The surface this binder covers is a hydrophobic patch, formed by helices and a neighbouring loop and bordered by acidic side chains. It belongs to a response regulator transcription factor from Pedobacter, and the sequence used may be a single domain of that protein. All structures and binding outcomes here are computed predictions, not laboratory measurements.

Target sequence: MKQITILEDDVDIREICTYLFSEEGYLVNGFCDITSFNKADTMPDIFLLDIMLPDGDGREVCNKLKSDPRYSKIPIVMMSAHKDRSSAMNGCPADDFIEKPFDIDNMLKRIAKLVA

Starting minibinder, 73 residues: NGEEVEIKIYKDPDNPGLYYLRPIFVKSEDKNPLLFNASPDQLISKEFLELLIRILKRRKERGLISSFTVEEQ

Here is the predicted structure of the unmutated complex.
Amino acid sequence: MKQITILEDDVDIREICTYLFSEEGYLVNGFCDITSFNKADTMPDIFLLDIMLPDGDGREVCNKLKSDPRYSKIPIVMMSAHKDRSSAMNGCPADDFIEKPFDIDNMLKRIAKLVA
Amino acid sequence: NGEEVEIKIYKDPDNPGLYYLRPIFVKSEDKNPLLFNASPDQLISKEFLELLIRILKRRKERGLISSFTVEEQ
């Protein structure tokens, strides 16, 4: 069973993503802020992280994960608002960037490609 | 902020239990008013439609949208 950890503060987006990935056969762990994400210390097959979070910048989370040998080989996908796209890619070693609002099938395919 | 959301659904005769979703809405100041663009029809399950309706009710209660309607075509 594939596992995905989602860090997204919007309860509605988090619920939609949880449903979509559960339907694809993922075990989903969702978190609304960096504090709860860090405390849980999950070891998924892939991370899906929002850039803008109530307690920090998701790009810093991405940097920490990629620099930690325990997590550095796990793919990371960042979610970003349209107008933040170019700055989102600056200095962030994520494996992919998905723009919000996203296309459902496109997101599912891009995530599946990284965990294959 | 007073935005309206209209959702039109169509049963897919080739895939029972699936629906085409065509959201029509005015953009909100919220960064993520919904996951869908106003563009192509999205094929969804009944369970996902029920989730979306629950989400729209919650967004209306929070004042993020002013109203929503769901029309079966």
């Amino acid at each position: 069973m594939k596992q995905i950890t989602i860090l997204e503060d919007d309860v509605d987006i988090r619920e939609i993503c949880t449903y979509l990935f559960s339907e694809e056969g993922y075990l989903v762990n969702g978190f609304c802020d960096i504090t709860s994400f860090n405390k849980a210390d999950t070891m998924p097959d892939i991370f899906l992280l929002d850039i803008m979070l109530p307690d920090g910048d998701g790009r810093e989370v991405c940097n920490k994960l990629k620099s930690d040998p325990r997590y550095s080989k796990i793919p990371i996908v960042m979610m970003s608002a349209h107008k933040d796209r170019s700055s989102a890619m600056n200095g962030c070693p994520a494996d992919d960037f998905i723009e919000k609002p996203f296309d459902i099938d496109n997101m599912l395919k891009r995530i599946a490609k990284l965990v294959a | 902020n007073g935005e309206e959301v209209e959702i039109k659904i169509y049963k897919d005769p080739d895939n029972p239990g699936l629906y085409y979703l065509r959201p029509i809405f005015v953009k909100s100041e919220d960064k993520n008013p919904l996951l869908f663009n106003a563009s192509p029809d999205q094929l969804i399950s009944k369970e996902f439609l029920e989730l979306l309706i629950r989400i729209l009710k919650r967004r209306k209660e929070r004042g993020l949208i002013s109203s929503f309607t769901v029309e079966e075509q």

The binder's helix lays Phe48, Leu51, Leu52 and Ile55 around target Ile16 and Tyr19, while its Arg58, Arg59 and Arg62 form salt bridges among target Asp10, Asp12 and Glu15. A binder loop carrying Leu35, Phe36 and Asn37 reaches target Ile13, Ile16, Pro101 and Ile104. Each candidate is made from the current lead, initially this design, and compared with it.

Is predicted binding preserved, improved, or reduced following K31W/E47Y? Binder Lys31 lies in a loop with no lasting target contact, and Glu47, on the helix, rests against target Tyr19.

Result: Reduced, so the lead stays. The candidate has no reliably predicted bound position, leaving no contacts to show which change is responsible.

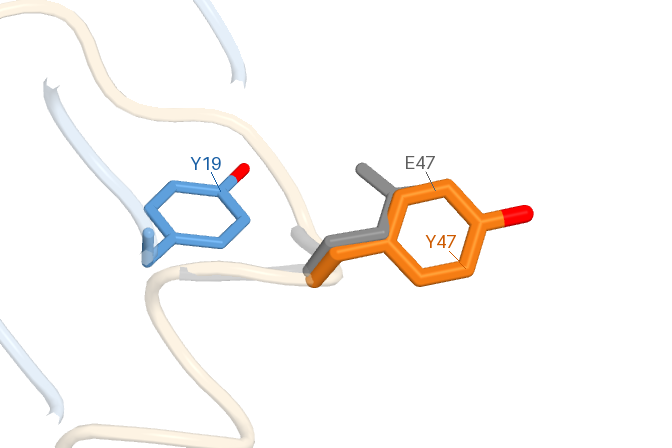
E47Y beside target Tyr19, with the old side chain in gray, the new one in orange and the target in blue. Only one of the repeated predictions is pictured each time, with dashes for its possible hydrogen bonds; only those that persist from model to model count as bonds in the text.

Would you expect L35M/F48T/R58N to loosen the binder's hold? Its Leu35 touches target Ile13 and Ile16, its Phe48 covers Ile16, Tyr19, Leu20 and Ile104, and its Arg58 pairs with Asp12 and Glu15.

Result: Yes, the predicted hold loosens greatly, and no dependable pose emerges. Losing both a large hydrophobic ring and a well-placed charge is a plausible cause.

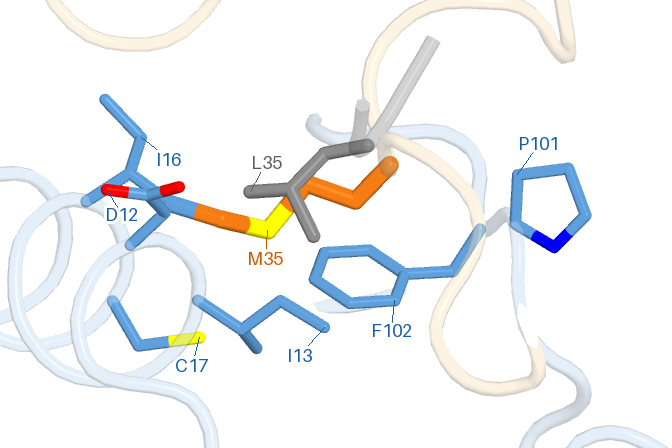
L35M among target residues including Ile13, Ile16 and Phe102.

How would you characterise the impact of E6R/N37K/Q42K on the bound state? Binder Glu6, on the first strand, has no stable target contact. Its loop residue Asn37 touches target Pro101, and its third-strand Gln42 touches target Ile104.

Result: The modelled bound state is stabilised, and this candidate becomes the lead. Binder Lys37 lies against target Pro101 and Asp103 and forms backbone-to-backbone hydrogen bonds with Phe102 and Ile104. Binder Lys42 adds a salt bridge to target Asp105, while Arg6 stays outside the interface. Backbone pairing and complementary charge probably help, though their shares cannot be separated.

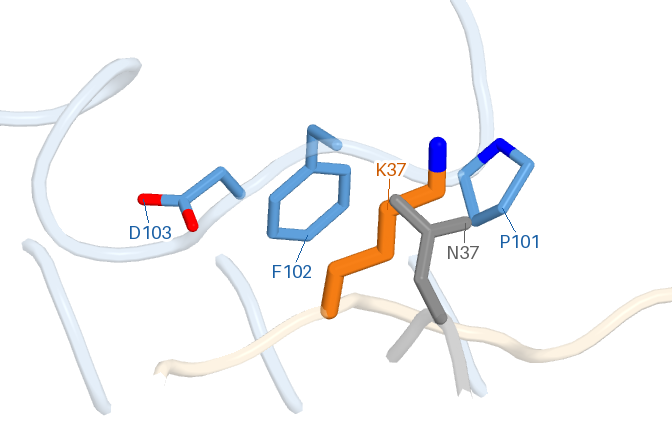
N37K beside target Pro101, Phe102 and Asp103.

Does N15D/K37R/A38L do anything to predicted binding at all? All three sit in binder loops: Asn15 has no regular target partner, Lys37 makes the contacts just described, and Ala38 grazes target Asp103.

Result: Yes, it strengthens predicted binding, and the changes are carried forward. Binder Arg37 keeps the backbone bonds, Leu38 reaches target Ile104, and Asp15 remains unengaged. Nearby, binder Asn32 meets target Pro101, binder Phe36 meets target Ile13, and binder Leu35 gains a backbone bond to target Phe102. In exchange, Leu35 leaves target Ile16, and binder Lys42 and Phe48 leave target Ile104. The loop as a whole seems better seated.

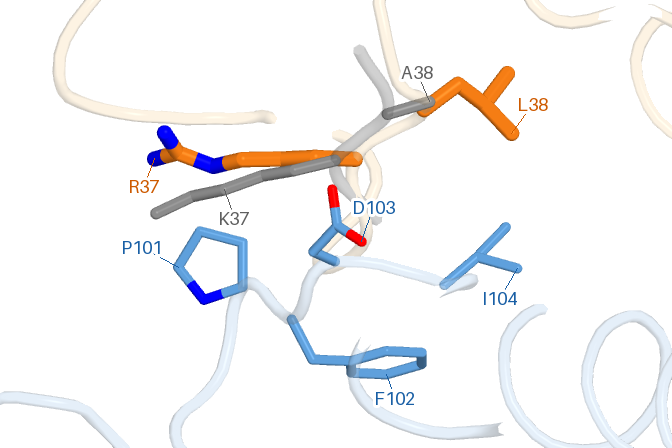
K37R/A38L alongside target Pro101, Phe102, Asp103 and Ile104.

Compare P33G/E61K with the current lead: which is predicted to bind more tightly? Neither Pro33, in the binder's loop, nor Glu61, on its helix, consistently touches the target.

Result: The lead, according to the prediction. The new residues make no lasting contact either, so contacts do not explain the loss. Glycine may make the loop more flexible and costlier to order.

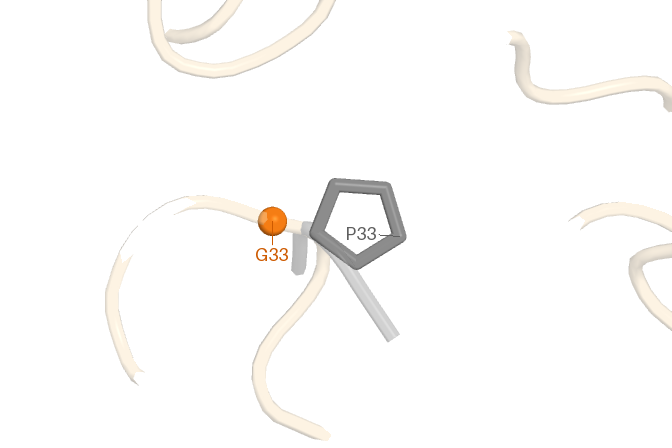
P33G, with no target residue near enough to draw.

Is predicted binding preserved, improved, or reduced following L35R/S39D/R62V? Binder Leu35 touches target Ile13 and bonds to the Phe102 backbone. Binder Ser39, in the same loop, hydrogen-bonds to target Asp105, and binder Arg62 now only brushes target Asp10, Val11 and Asp12.

Result: Reduced. Binder Arg35 retains the leucine's contacts but sits against positive target Lys100. Binder Asp39 lies near negative target Asp103 and Asp105, and Val62 finds no steady partner. Repulsion between like charges is a likely cost: even this acidic surface has a positive spot.

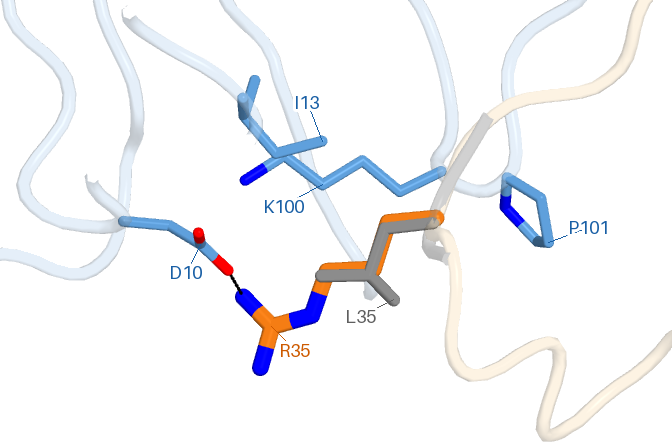
L35R near target Asp10, Ile13, Lys100 and Pro101.

Would you expect R22L/P33G to loosen the hold? Binder Arg22, on the second strand, and Pro33, in the loop, both lack persistent target contacts.

Result: Yes, the computed hold is far looser. Neither replacement engages the target, yet the binder loses the contacts of Asn32 with target Pro101 and Phe36 with target Ile13, plus its Leu35 backbone bond. This suggests an indirect disturbance of the loop. P33G has now appeared in two weaker predictions, though never alone.

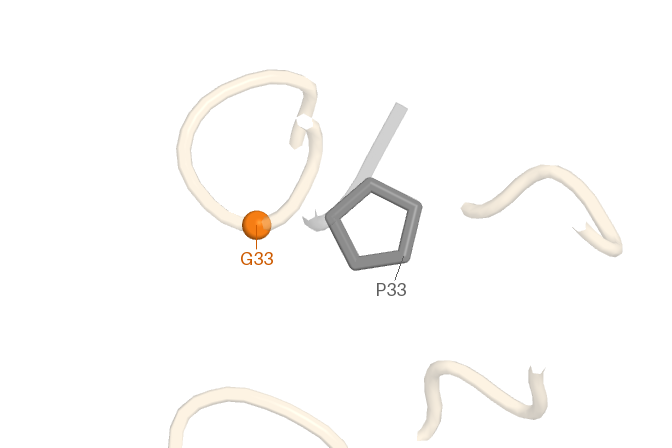
P33G, with no target residue within drawing distance.

How would you characterise the impact of F36M/L38M/F48Q on the bound state? Binder Phe36 nestles among target Ile13, Ile16, Phe102 and Ile104. Binder Leu38 touches target Ile104, and binder Phe48 covers target Ile16, Tyr19 and Leu20.

Result: The modelled bound state is strongly destabilised, and the binder cannot be placed with confidence. Flexible methionine and polar glutamine probably cover the hydrophobic patch less well than aromatic rings do.

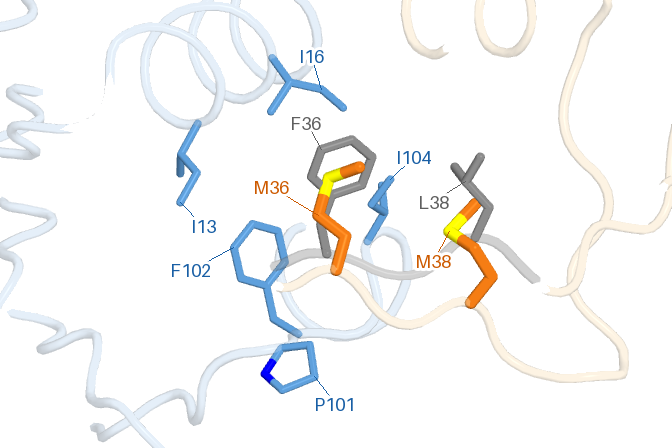
F36M/L38M with target Ile13, Ile16, Pro101, Phe102 and Ile104.

Does R37I/L38V/R58K do anything to modelled binding? Binder Arg37 touches target Pro101 and pairs with the target backbone, and binder Leu38 meets target Ile104. Binder Arg58 leans on target Val11 while bridging to Asp12 and Glu15.

Result: Yes, it weakens predicted binding sharply. The replacements keep those contacts except the one to target Val11, and binder Phe48 regains target Ile104. However, the binder loses the Leu35 and Ser39 hydrogen bonds and its Phe36 contact with target Ile13. Isoleucine and valine branch close to the backbone and may reshape the loop, although the lysine could also contribute.

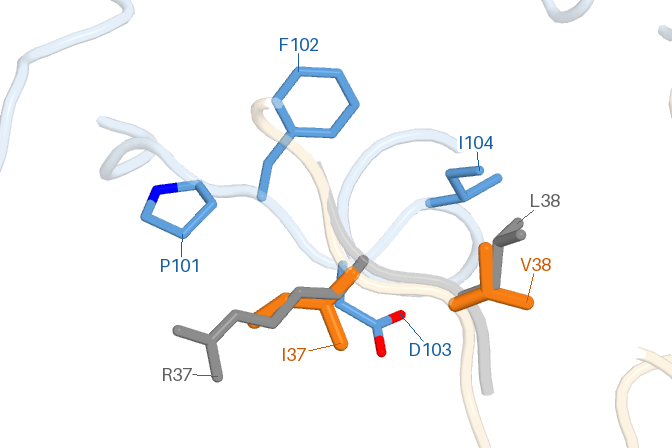
R37I/L38V beside target Pro101, Phe102, Asp103 and Ile104.

Which is expected to bind more tightly, L35V/F36H/R37E or the current lead? In the binder's loop, Leu35 and Arg37 pair with the target backbone, flanking Phe36 where it enters the hydrophobic patch.

Result: The lead, by a wide predicted margin. The candidate's placement is uncertain. Histidine probably suits the patch poorly because it is polar, and glutamate may be repelled by target Asp103.

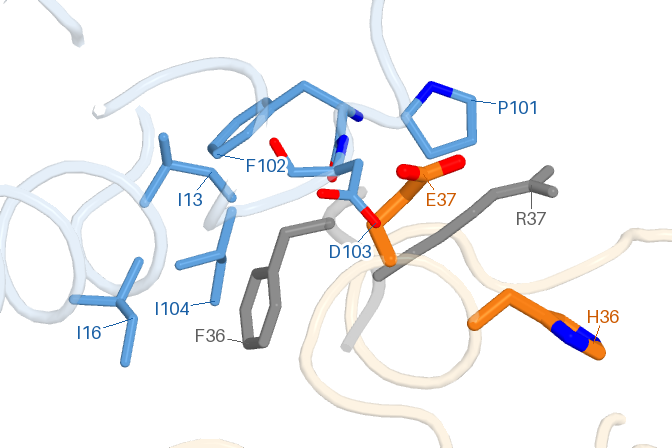
F36H/R37E laid onto the earlier design's pose, near target residues including Ile13, Phe102 and Asp103.

Is predicted binding preserved, improved, or reduced following R37T/I55H/R58K? Binder Arg37 runs along target Pro101 and the adjoining backbone. On the binder's helix, Ile55 touches target Asp12 and Ile16, and Arg58 engages target Val11, Asp12 and Glu15.

Result: Greatly reduced, with no trustworthy pose. Histidine may fit badly against target Ile16, but R58K and a branched residue at binder position 37 also featured in an earlier large loss.

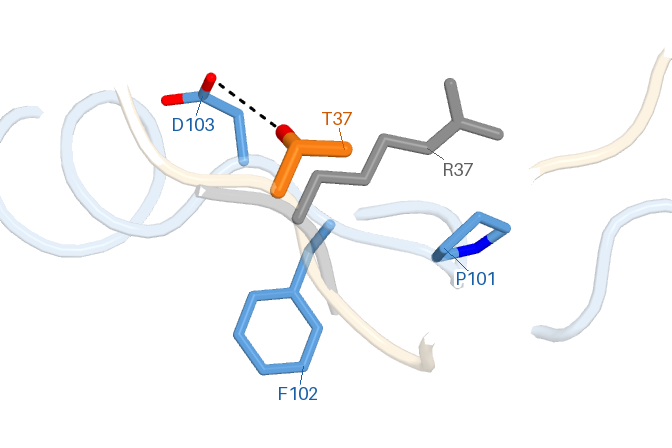
R37T next to target Pro101, Phe102 and Asp103.

Would you expect L35Y/R37W/E47R to loosen the hold? Binder Leu35, Arg37 and Glu47 rest against target Ile13, Pro101 and Tyr19, respectively.

Result: Yes, the predicted hold loosens. The backbone bonds survive, binder Tyr35 reaches target Asp10, binder Arg47 bridges to target Glu23, and binder Phe48 regains target Ile104. But binder Phe36 and Arg59 lose their packing against target Ile13 and Asp12, respectively, and binder Ser39 loses its hydrogen bond. The new contacts apparently fail to repay the disturbance around them.

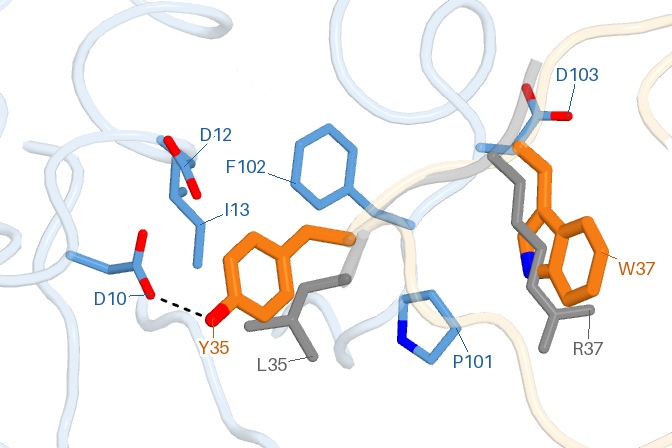
L35Y/R37W among target residues including Asp10, Ile13 and Pro101.

How would you characterise the impact of L51H/R58A/R59Y on the bound state? Along the binder's helix, Leu51 touches target Glu15, Ile16 and Tyr19, Arg58 pairs with target Asp12 and Glu15, and Arg59 with target Asp10 and Asp12.

Result: The computed bound state is severely destabilised, and its geometry is unresolved. Removing positive charges from the acidic rim while making a packing residue more polar could account for this.

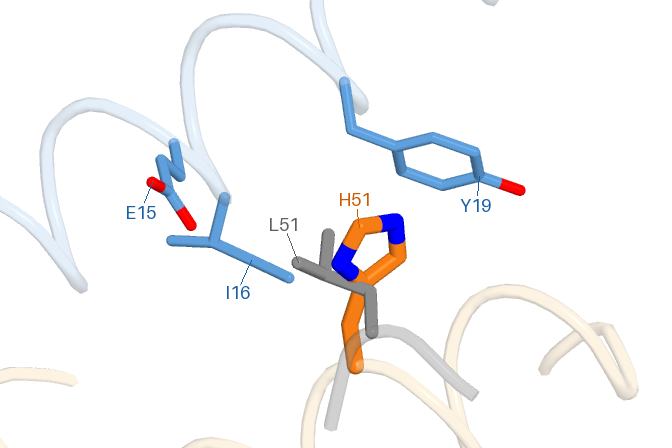
L51H beside target Glu15, Ile16 and Tyr19.

Does R37W/F48I/L52M affect computed binding at all? Binder Arg37 adjoins target Pro101, binder Phe48 spans target Ile16, Tyr19 and Leu20, and binder Leu52 just reaches target Ile16.

Result: Yes, predicted binding is much weaker, and no convincing pose is found. The replacements are all hydrophobic, so shape may matter too: isoleucine lacks phenylalanine's broad, flat face. Its effect is not isolated here.

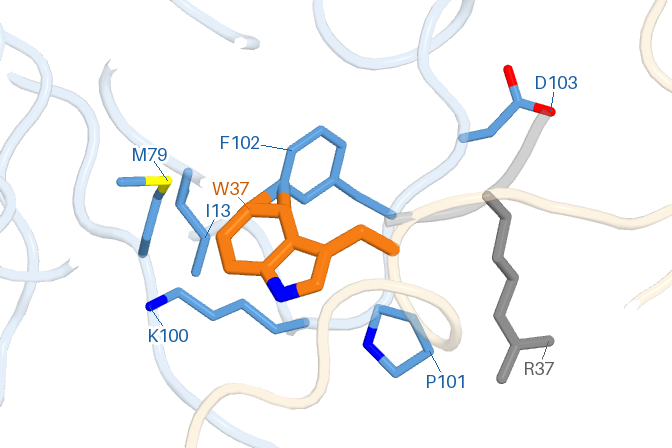
R37W with target residues including Lys100, Pro101 and Phe102.

Compare F36Y/K42Y/I55E with the current lead: which has the tighter predicted binding? Binder Phe36 occupies the hydrophobic patch, binder Lys42 pairs with target Asp105, and binder Ile55 touches target Asp12 and Ile16.

Result: The lead is predicted to bind far more tightly, and the candidate has no reliable placement. Possible costs include a buried hydroxyl, a lost salt bridge and a negative charge facing target Asp12.

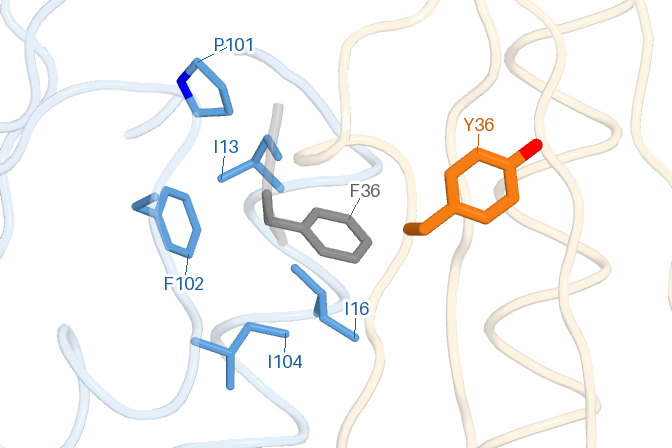
F36Y laid onto the earlier design's pose, with target Ile13, Ile16, Pro101, Phe102 and Ile104.

Is predicted binding preserved, improved, or reduced following P23E/F25E/S45P? Binder Pro23 and Phe25, on the second strand, have no sustained target contact. Its third-strand Ser45 hydrogen-bonds to target Tyr19.

Result: Improved, and this candidate becomes the lead. Neither glutamate engages the target, and binder Pro45 only skims target Tyr19. Binder Arg37 also loses its packing against target Pro101, and binder Ser39 its bond to target Asp105. The contacts do not explain the gain, which might arise within the binder's own fold.

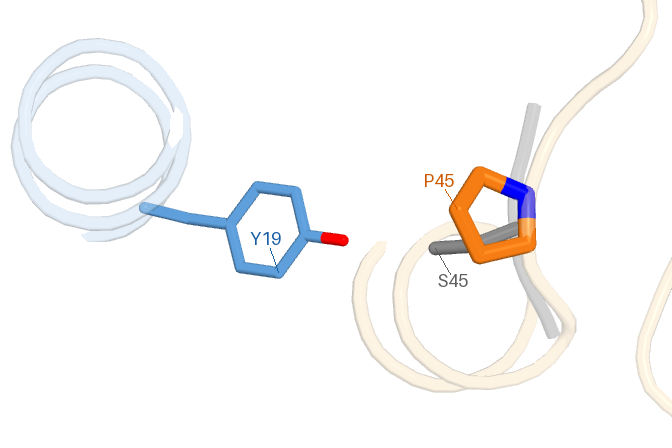
S45P beside target Tyr19.

Would you expect E3N/G17N to loosen the hold? Binder Glu3 and Gly17 lie in loops and make no lasting contact with the target.

Result: No, the predicted hold tightens, and both changes are kept. Neither asparagine settles against the target, so direct contacts offer no explanation.

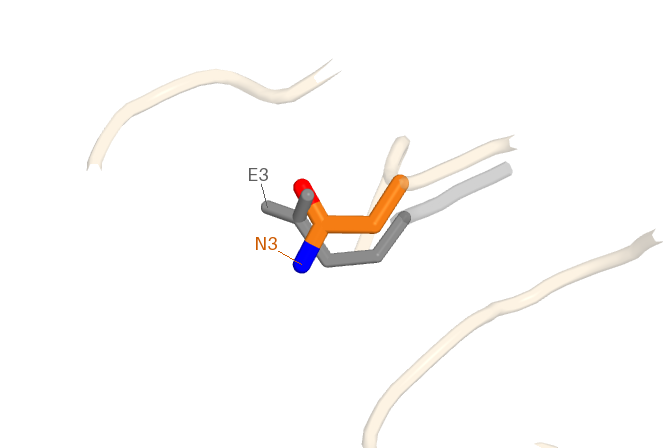
E3N, with no target residue close enough to show.

That candidate is the best overall, with predicted binding far better than the start. It carries E3N/E6R/N15D/G17N/P23E/F25E/N37R/A38L/Q42K/S45P.

Final sequence: NGNEVRIKIYKDPDDPNLYYLREIEVKSEDKNPLLFRLSPDKLIPKEFLELLIRILKRRKERGLISSFTVEEQ

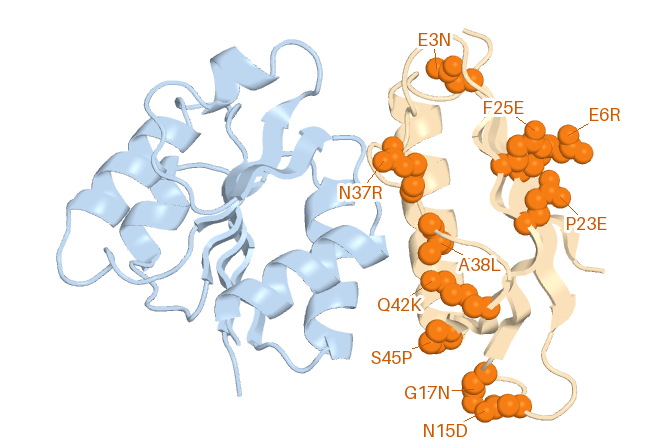
The whole final complex, with the target pale blue, the binder pale orange and side chains that differ from the start as orange spheres.

Against this target, the predictions favor a hydrophobic centre with carefully placed positive charges around it. Binder Phe36 and Phe48, supported by aliphatic Leu35, Leu38, Leu51 and Ile55, cover target Ile13, Ile16, Tyr19, Leu20, Phe102 and Ile104. The backbone of binder Leu35 and Arg37 pairs with that of target Phe102 and Ile104. At the rim, binder Arg58, Arg59 and Arg62 meet the acidic cluster of target Asp10, Asp12 and Glu15, and binder Lys42 meets target Asp105.

Because changes always come in groups, preferences at single positions remain inferences. With that caution, the predictions favor keeping both of those phenylalanines and Arg58 in the binder, and avoiding polar residues in the hydrophobic centre, positive charge beside target Lys100 and negative charge beside target Asp103 and Asp105. They also favor preserving the shape of the binder's loop, avoiding glycine in place of Pro33 and side chains that branch near the backbone at positions 37 and 38.